Mutational analysis of a minibinder against putative 2'-deoxynucleoside 5'-phosphate N-hydrolase 1

The target was putative 2'-deoxynucleoside 5'-phosphate N-hydrolase 1, represented by the sequence: MNLFFSASIRGGRDDVDLYADLINHLNRHGDVLTEHIGEQDVEAKEQAQGLTDADIYNQDVYWLREADAVIAEVTTPSLGVGYELGRAVAWDKPVLALYRPDADHELSAMVRGNPDVEVVEYETLDDARPTIDAFLSQHV

The starting design was a 79-residue minibinder: GPLTPAEIRAILDELLADPTGPSVDGIRVVLLLAQALDPYDGPEARELRRRYAKALKERRFNAEKAPRLKRLVEERMRQ

Here is the predicted structure of the unmutated complex.
Amino acid sequence: MNLFFSASIRGGRDDVDLYADLINHLNRHGDVLTEHIGEQDVEAKEQAQGLTDADIYNQDVYWLREADAVIAEVTTPSLGVGYELGRAVAWDKPVLALYRPDADHELSAMVRGNPDVEVVEYETLDDARPTIDAFLSQHV
Amino acid sequence: GPLTPAEIRAILDELLADPTGPSVDGIRVVLLLAQALDPYDGPEARELRRRYAKALKERRFNAEKAPRLKRLVEERMRQ
Repeated sequence: MNLFFSASIRGGRDDVDLYADLINHLNRHGDVLTEHIGEQDVEAKEQAQGLTDADIYNQDVYWLREADAVIAEVTTPSLGVGYELGRAVAWDKPVLALYRPDADHELSAMVRGNPDVEVVEYETLDDARPTIDAFLSQHV
Repeated sequence: GPLTPAEIRAILDELLADPTGPSVDGIRVVLLLAQALDPYDGPEARELRRRYAKALKERRFNAEKAPRLKRLVEERMRQ
């Protein structure tokens, strides 16, 4: 099965290790199309490769279209993540949004209030793992 | 005329044969092929779409062939 992992890459890189650990857990279930999000220096690597904004957008949307499910880390606000969640819901993809309540910002009503997005609060990676497993077992 | 699924498969096979590493032209070929496949539906089209998604993730292309394949696809898709 194909999985799309969504998380902030511009607004909060402090969580890179957390994202990598979440992606490693997701890889137990299937192919994470967006595996590069867990890497350091994602933006620098894309710039060094000469990818335009259009290339990045088209690649991202294509992966989202082919995903069987979407798992998002939504603690750090990101316009890109919000966009991807909206497209995923419009395409009837199963969507899990993982949120840590100790954030400086309350989760947007556009995510929390969406009945087609499963929002789950967590504090540690260990908390998130069984939630991810249950979600994927139910929908994929 | 427009690229058929069989032609799209052949181009993707050639792009992915004997891969040498990442290639911007390789990524662009895959994205153009995905656009060319949009009018098609069914098992072959779905299989090719999953191959594109994996190819974009792995980013391992025949970098020597990628520029020629890009020009080929661009010429076939010109309006």

All structures and binding effects described here were computed, and would have to be confirmed by experiment.

The first variant combined R49->K and L56->F in binder helix 3. R49 lay against target E66, near the like charge of target R65, and formed a backbone hydrogen bond to target Y62. L56 rested on target Y62 and W63. This form of the binder was predicted to grip the target far less tightly. No reliable bound structure emerged to show which mutation was responsible, and the starting design remained the current lead.

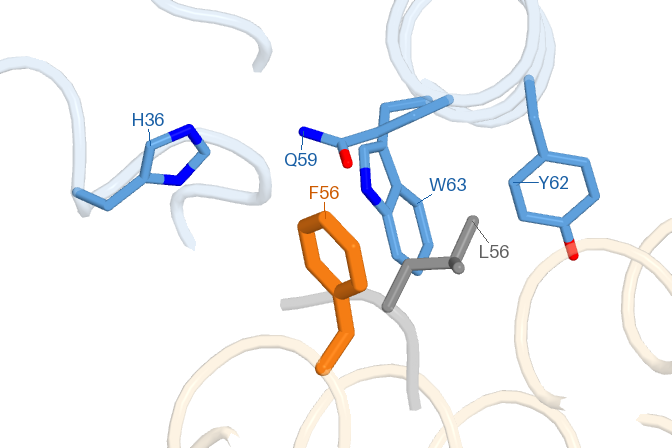
Binder L56->F beside target Q59, Y62 and W63, with the old side chain in gray, the new one in orange and target residues in blue. These views use one predicted model apiece and draw its polar contacts as dashes; a bond that most other predictions lack is treated as absent in the text.

The next variant carried L31->Y, R49->V and K57->Y. In helix 2, L31 touched target N58 and Q59. In helix 3, R49 met target Y62 and E66, while K57 formed a salt bridge with target E35 and a hydrogen bond to the backbone of target V32. The changes hurt predicted binding severely. The binder could not be placed with confidence, perhaps because it had lost two positive charges facing acidic surface.

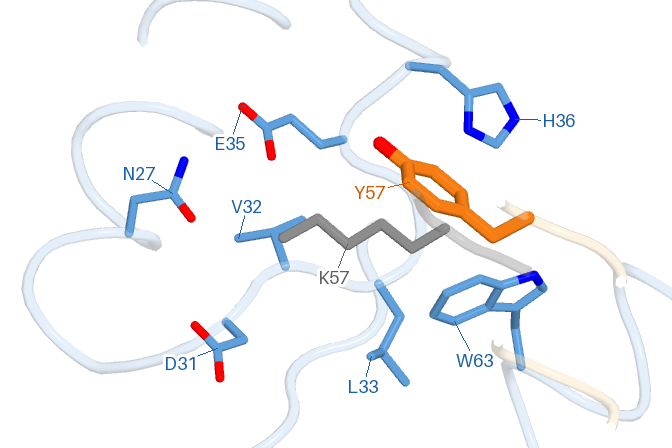
Binder K57->Y beside target D31, V32, L33 and E35.

Y52->A shortened a helix 3 residue that leaned on target Y62, and L72->A a helix 4 residue with no stable target contact. Engineered into the current lead, the pair greatly tightened modelled binding and was carried forward. A52 still touched target Y62, and A72 remained off the interface. A smaller residue at 52 may have let helix 3 settle more comfortably against the target's ring, although an indirect effect of L72->A could not be excluded.

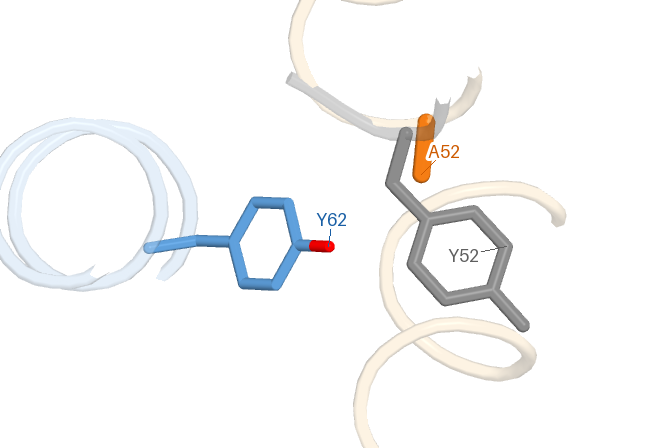
Binder Y52->A beside target Y62.

I27->V, R28->F and R49->S followed. In helix 2, I27 touched target L51 and R28 formed a salt bridge with target D55, while R49 in helix 3 met target Y62 and E66. For predicted binding, the combination was very harmful, and it was discarded. It yielded no dependable complex, so the loss of charge complementarity was only one possible cause.

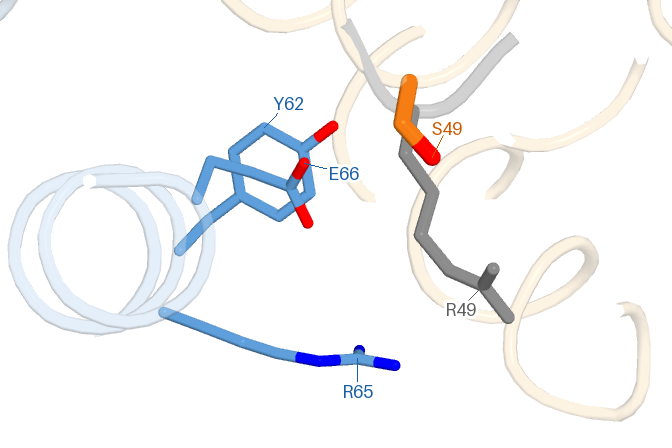
Binder R49->S beside target Y62, R65 and E66.

Another variant joined D38->L, R49->K and L56->R. D38 in helix 2 formed a salt bridge with target R65, R49 lay near that same arginine, and L56 covered target Y62 and W63. The computed verdict was strongly destabilizing, and no binding mode was resolved. Removing an ion pair and placing a charge on an aromatic patch could each have been costly.

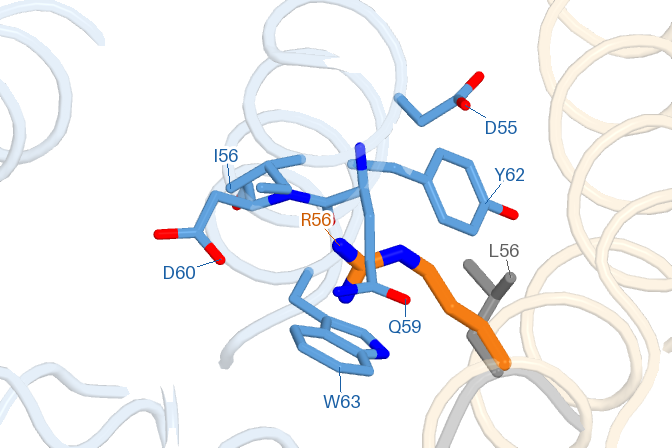
Binder L56->R, overlaid on the earlier design's pose, beside target Q59, Y62 and W63.

R49->L was then paired with R59->H, changing the binder residue beside target Y62 and E66 and a loop arginine that hydrogen-bonded to target Q49 and Q59. This form was expected to hold the target much more weakly. Binder L49 kept the backbone bond to target Y62, but H59 only grazed the arginine's former partners. The binder also shifted, and its R28 no longer lay against target D55. Histidine was plausibly too short to anchor the loop.

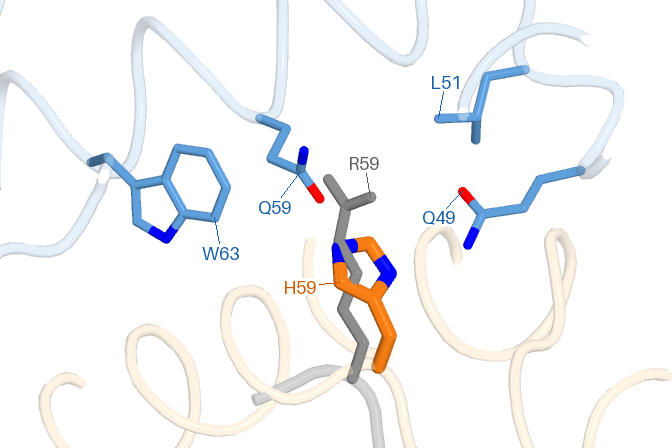
Binder R59->H beside target Q49, L51, Q59 and W63.

A34->K, R50->N and L56->M were tested together. A34 in helix 2 sat against target Y62, R50 in helix 3 brushed target N2 and E66, and L56 contacted target Y62 and W63. The changes badly hurt computed binding and left no trustworthy structure. Lysine may have been too large for the space beside target Y62, but its effect was not isolated.

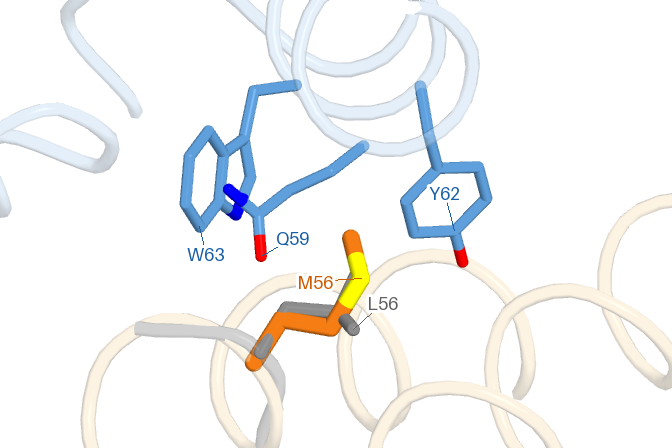
Binder L56->M beside target Q59, Y62 and W63.

R28->G and L56->I altered the binder's salt bridge to target D55 and its contact with target Y62 and W63, respectively. Introduced into the current lead, they loosened predicted binding considerably. I56 retained both aromatic partners and added target Q59, whereas G28 made no lasting contact. Glycine was the likelier cause, since it left target D55 uncovered and tends to destabilize helices.

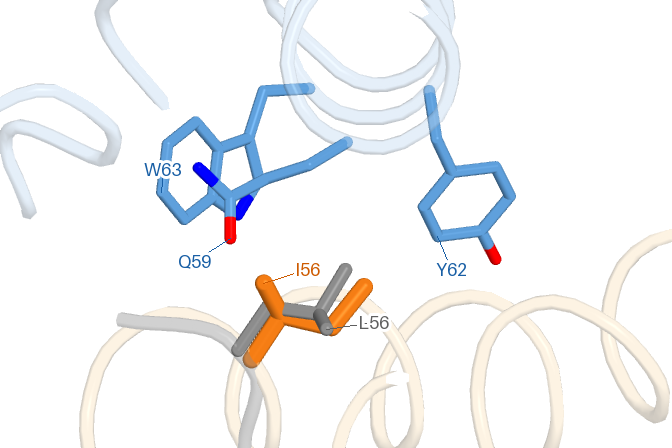
Binder L56->I beside target Q59, Y62 and W63.

I27->V and K57->I changed the binder residue touching target L51 and the lysine bonded to target V32 and E35. For modelled binding, the pair was highly detrimental. V27 still reached target L51, while I57 lay against target L33 and W63. This nonpolar contact apparently did not compensate for the lost salt bridge and hydrogen bond.

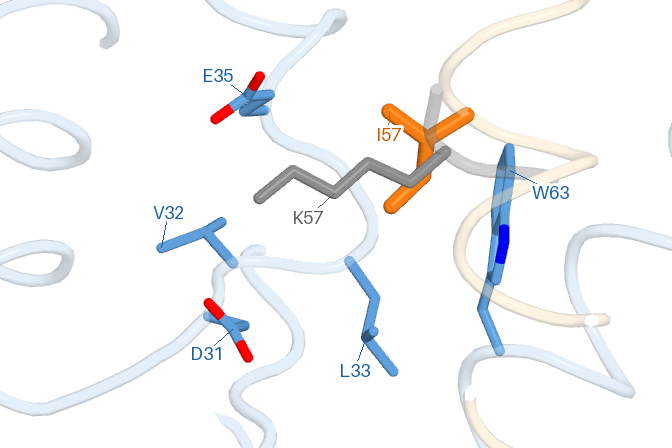
Binder K57->I beside target V32, L33, E35 and W63.

V24->G and L31->K both fell in helix 2, where V24 rested on target Q49, G50 and L51, and L31 on target N58 and Q59. The variant was predicted to be strongly destabilizing for binding and had no well-defined bound position. Losing two nonpolar side chains probably weakened the contact face of this helix.

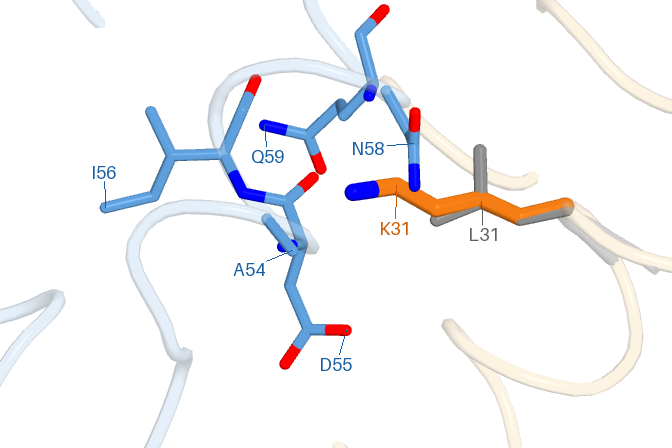
Binder L31->K, overlaid on the earlier design's pose, beside target D55, N58 and Q59.

V24->A shortened the same valine, and A53->R enlarged a helix 3 residue that touched target E66 and formed a backbone hydrogen bond to target W63. This form was predicted to grip far less tightly. R53 gained a salt bridge with target E66, and some new packing appeared, but A24 only skimmed the target and binder R49 lost its contacts with target Y62 and E66. The new arginine may have displaced its neighbour while helix 2 lost support.

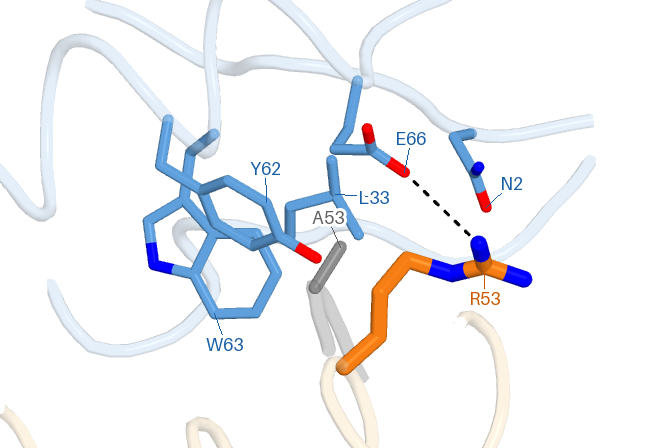
Binder A53->R beside target Y62, W63 and E66.

R28->L replaced the partner of target D55 and came with P39->R in helix 2 and K65->R in helix 4, binder positions without persistent target contact. The changes helped predicted binding, and all three entered the current lead. L28 lay against target D55 without a salt bridge, and neither new arginine engaged the target. Binder L31 now also reached target D55, binder A53 reached target Y62, and binder R50 formed a salt bridge with target D68, although binder K57 lost its hydrogen bond to target V32. Packing at 28 thus seemed able to substitute for charge, though the other mutations may have contributed.

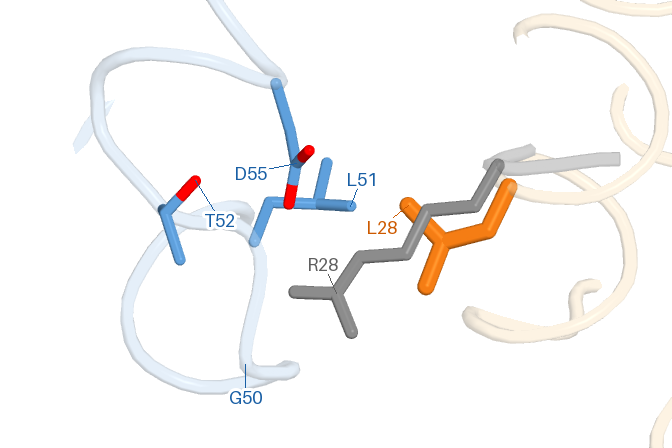
Binder R28->L beside target L51 and D55.

L32->A in helix 2 and P67->D in helix 4 changed residues that made no sustained contact with the target. Built into the current lead, they tightened computed binding and were retained. Neither new residue engaged the target, so the contacts did not explain the gain.

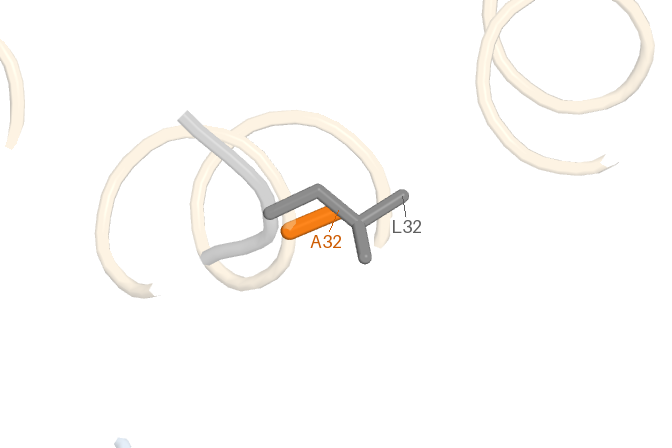
Binder L32->A, with no target residue near enough to be drawn.

L28->I, L31->I and D38->S lay along helix 2. Both leucines touched target D55, L31 also met target Q59, and D38 paired with target R65. For predicted binding, the set was very harmful. I31 stayed in contact, but I28 and S38 scarcely reached the target, and binder R59 lost a salt bridge it had by then formed with target E46. Lost ion pairs and the poorer fit of beta-branched residues in a helix were both plausible causes.

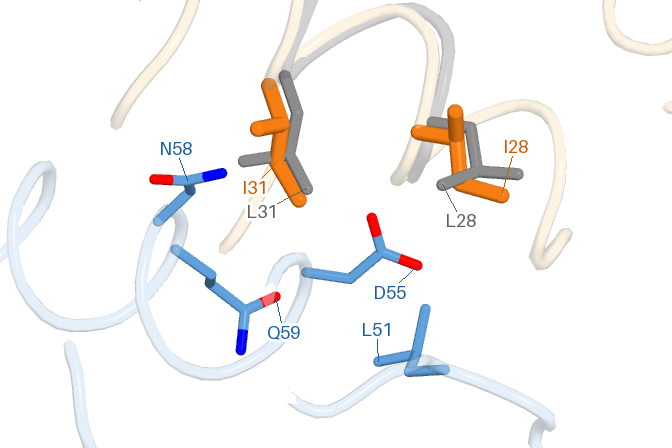
Binder L31->I and L28->I beside target L51, D55, N58 and Q59.

L48->Q and A52->V changed helix 3 near target Y62, which L48 brushed and A52 lay against. The modelled effect on binding was strongly destabilizing. V52 kept the contact and Q48 did not, while binder V24 parted from target E46 and L51, and binder R49 from target E66. Together with the earlier Y52->A variant, this suggested little room at 52, although neither mutation was tested alone.

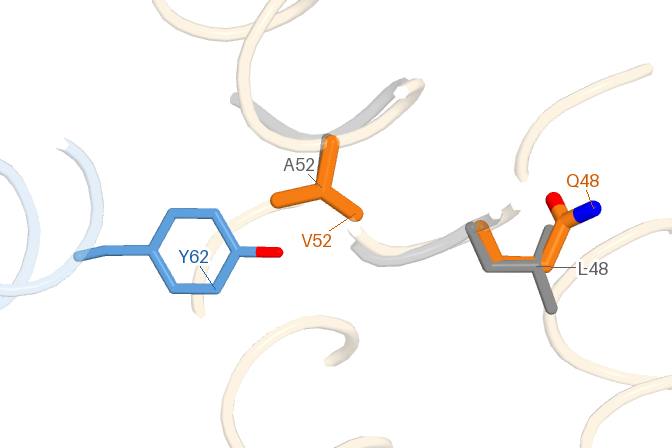
Binder A52->V and L48->Q beside target Y62.

I27->T, L28->M and R49->A replaced the binder residues resting on target L51, on target D55, and on target Y62 and E66, respectively. This form was expected to grip much less tightly. T27 still touched target L51, M28 hardly met target D55, and A49 kept only the backbone bond to target Y62. That bond evidently did not require arginine, so lost side-chain contact at 28 and 49 was a likelier explanation.

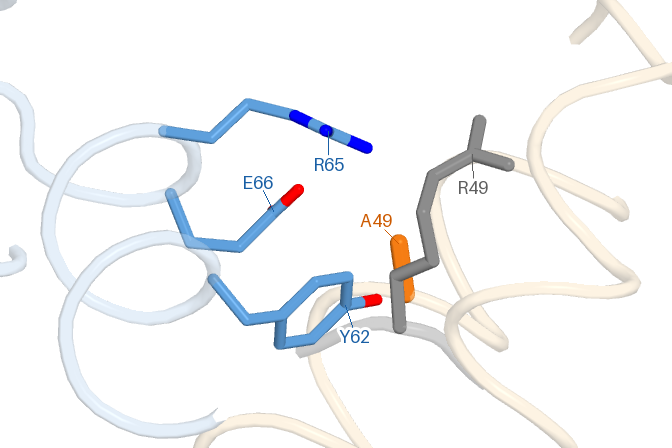
Binder R49->A beside target Y62, R65 and E66.

A53->R was also combined with K57->R. A53 sat among target L33, Y62, W63 and E66, and K57 formed salt bridges with target D31 and E35. The changes sharply hurt predicted binding, and no credible complex was obtained. Crowding at 53 would fit both variants that placed arginine there.

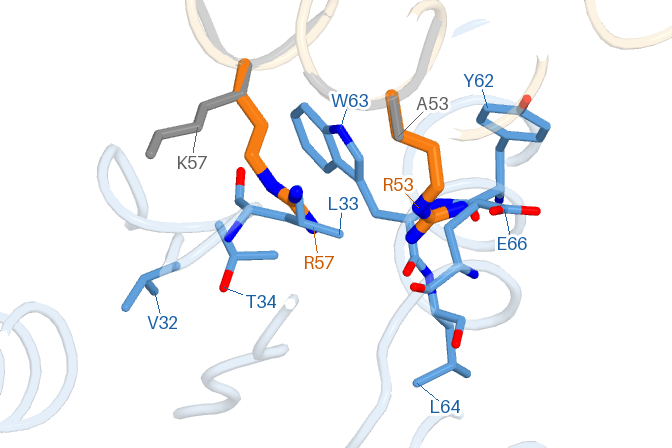
Binder K57->R and A53->R, overlaid on the earlier design's pose, beside target L33, Y62, W63 and E66.

L28->V and L31->F changed the two binder leucines over target D55, the second of which also touched target Q59. Engineered into the current lead, they greatly loosened modelled binding. The bound arrangement was uncertain, but a shorter side chain beside a bulky ring may have matched this surface poorly.

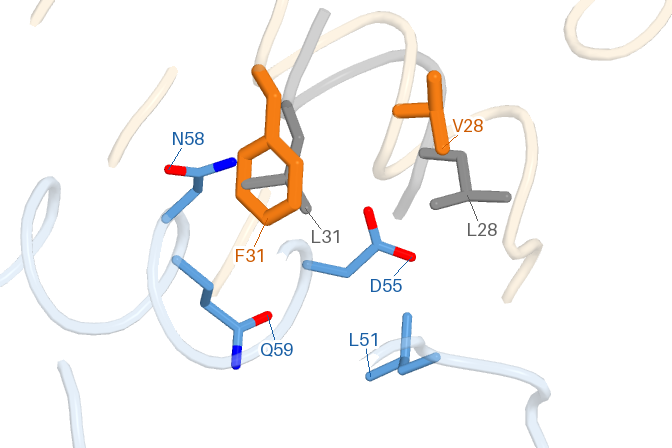
Binder L31->F and L28->V beside target L51, D55, N58 and Q59.

The best design overall carried R28->L, L32->A, P39->R, Y52->A, K65->R, P67->D and L72->A. It had a confidently modelled interface and was predicted to bind far better than the starting design. Its sequence was: GPLTPAEIRAILDELLADPTGPSVDGILVVLALAQALDRYDGPEARELRRRAAKALKERRFNAERADRLKRAVEERMRQ

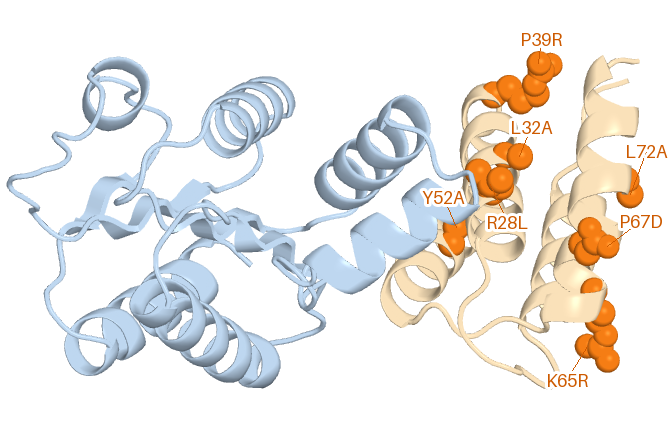
The final complex, with the target in pale blue, the binder in pale orange and side chains that differ from the start as orange spheres.

The predictions favored a binder that surrounded target Y62 and W63 with small or aliphatic side chains, namely alanine at 34, 52 and 53 and leucine at 56. Along helix 2, they favored V24 and I27 against target L51, and leucines at 28 and 31 against target D55. Complementary charges bordered this packing, with binder D38 facing target R65, R49 facing target E66, R50 facing target D68, K57 facing target D31 and E35, and R59 facing target E46.

Because every variant carried several mutations, these preferences remained inferences, and some of the gain came from positions outside the interface. Within those limits, the predictions argued against adding bulk beside target Y62, placing glycine on the contact face of helix 2, exchanging the interface leucines for aromatic or beta-branched residues, and removing the charged side chains at binder positions 38, 49, 57 and 59.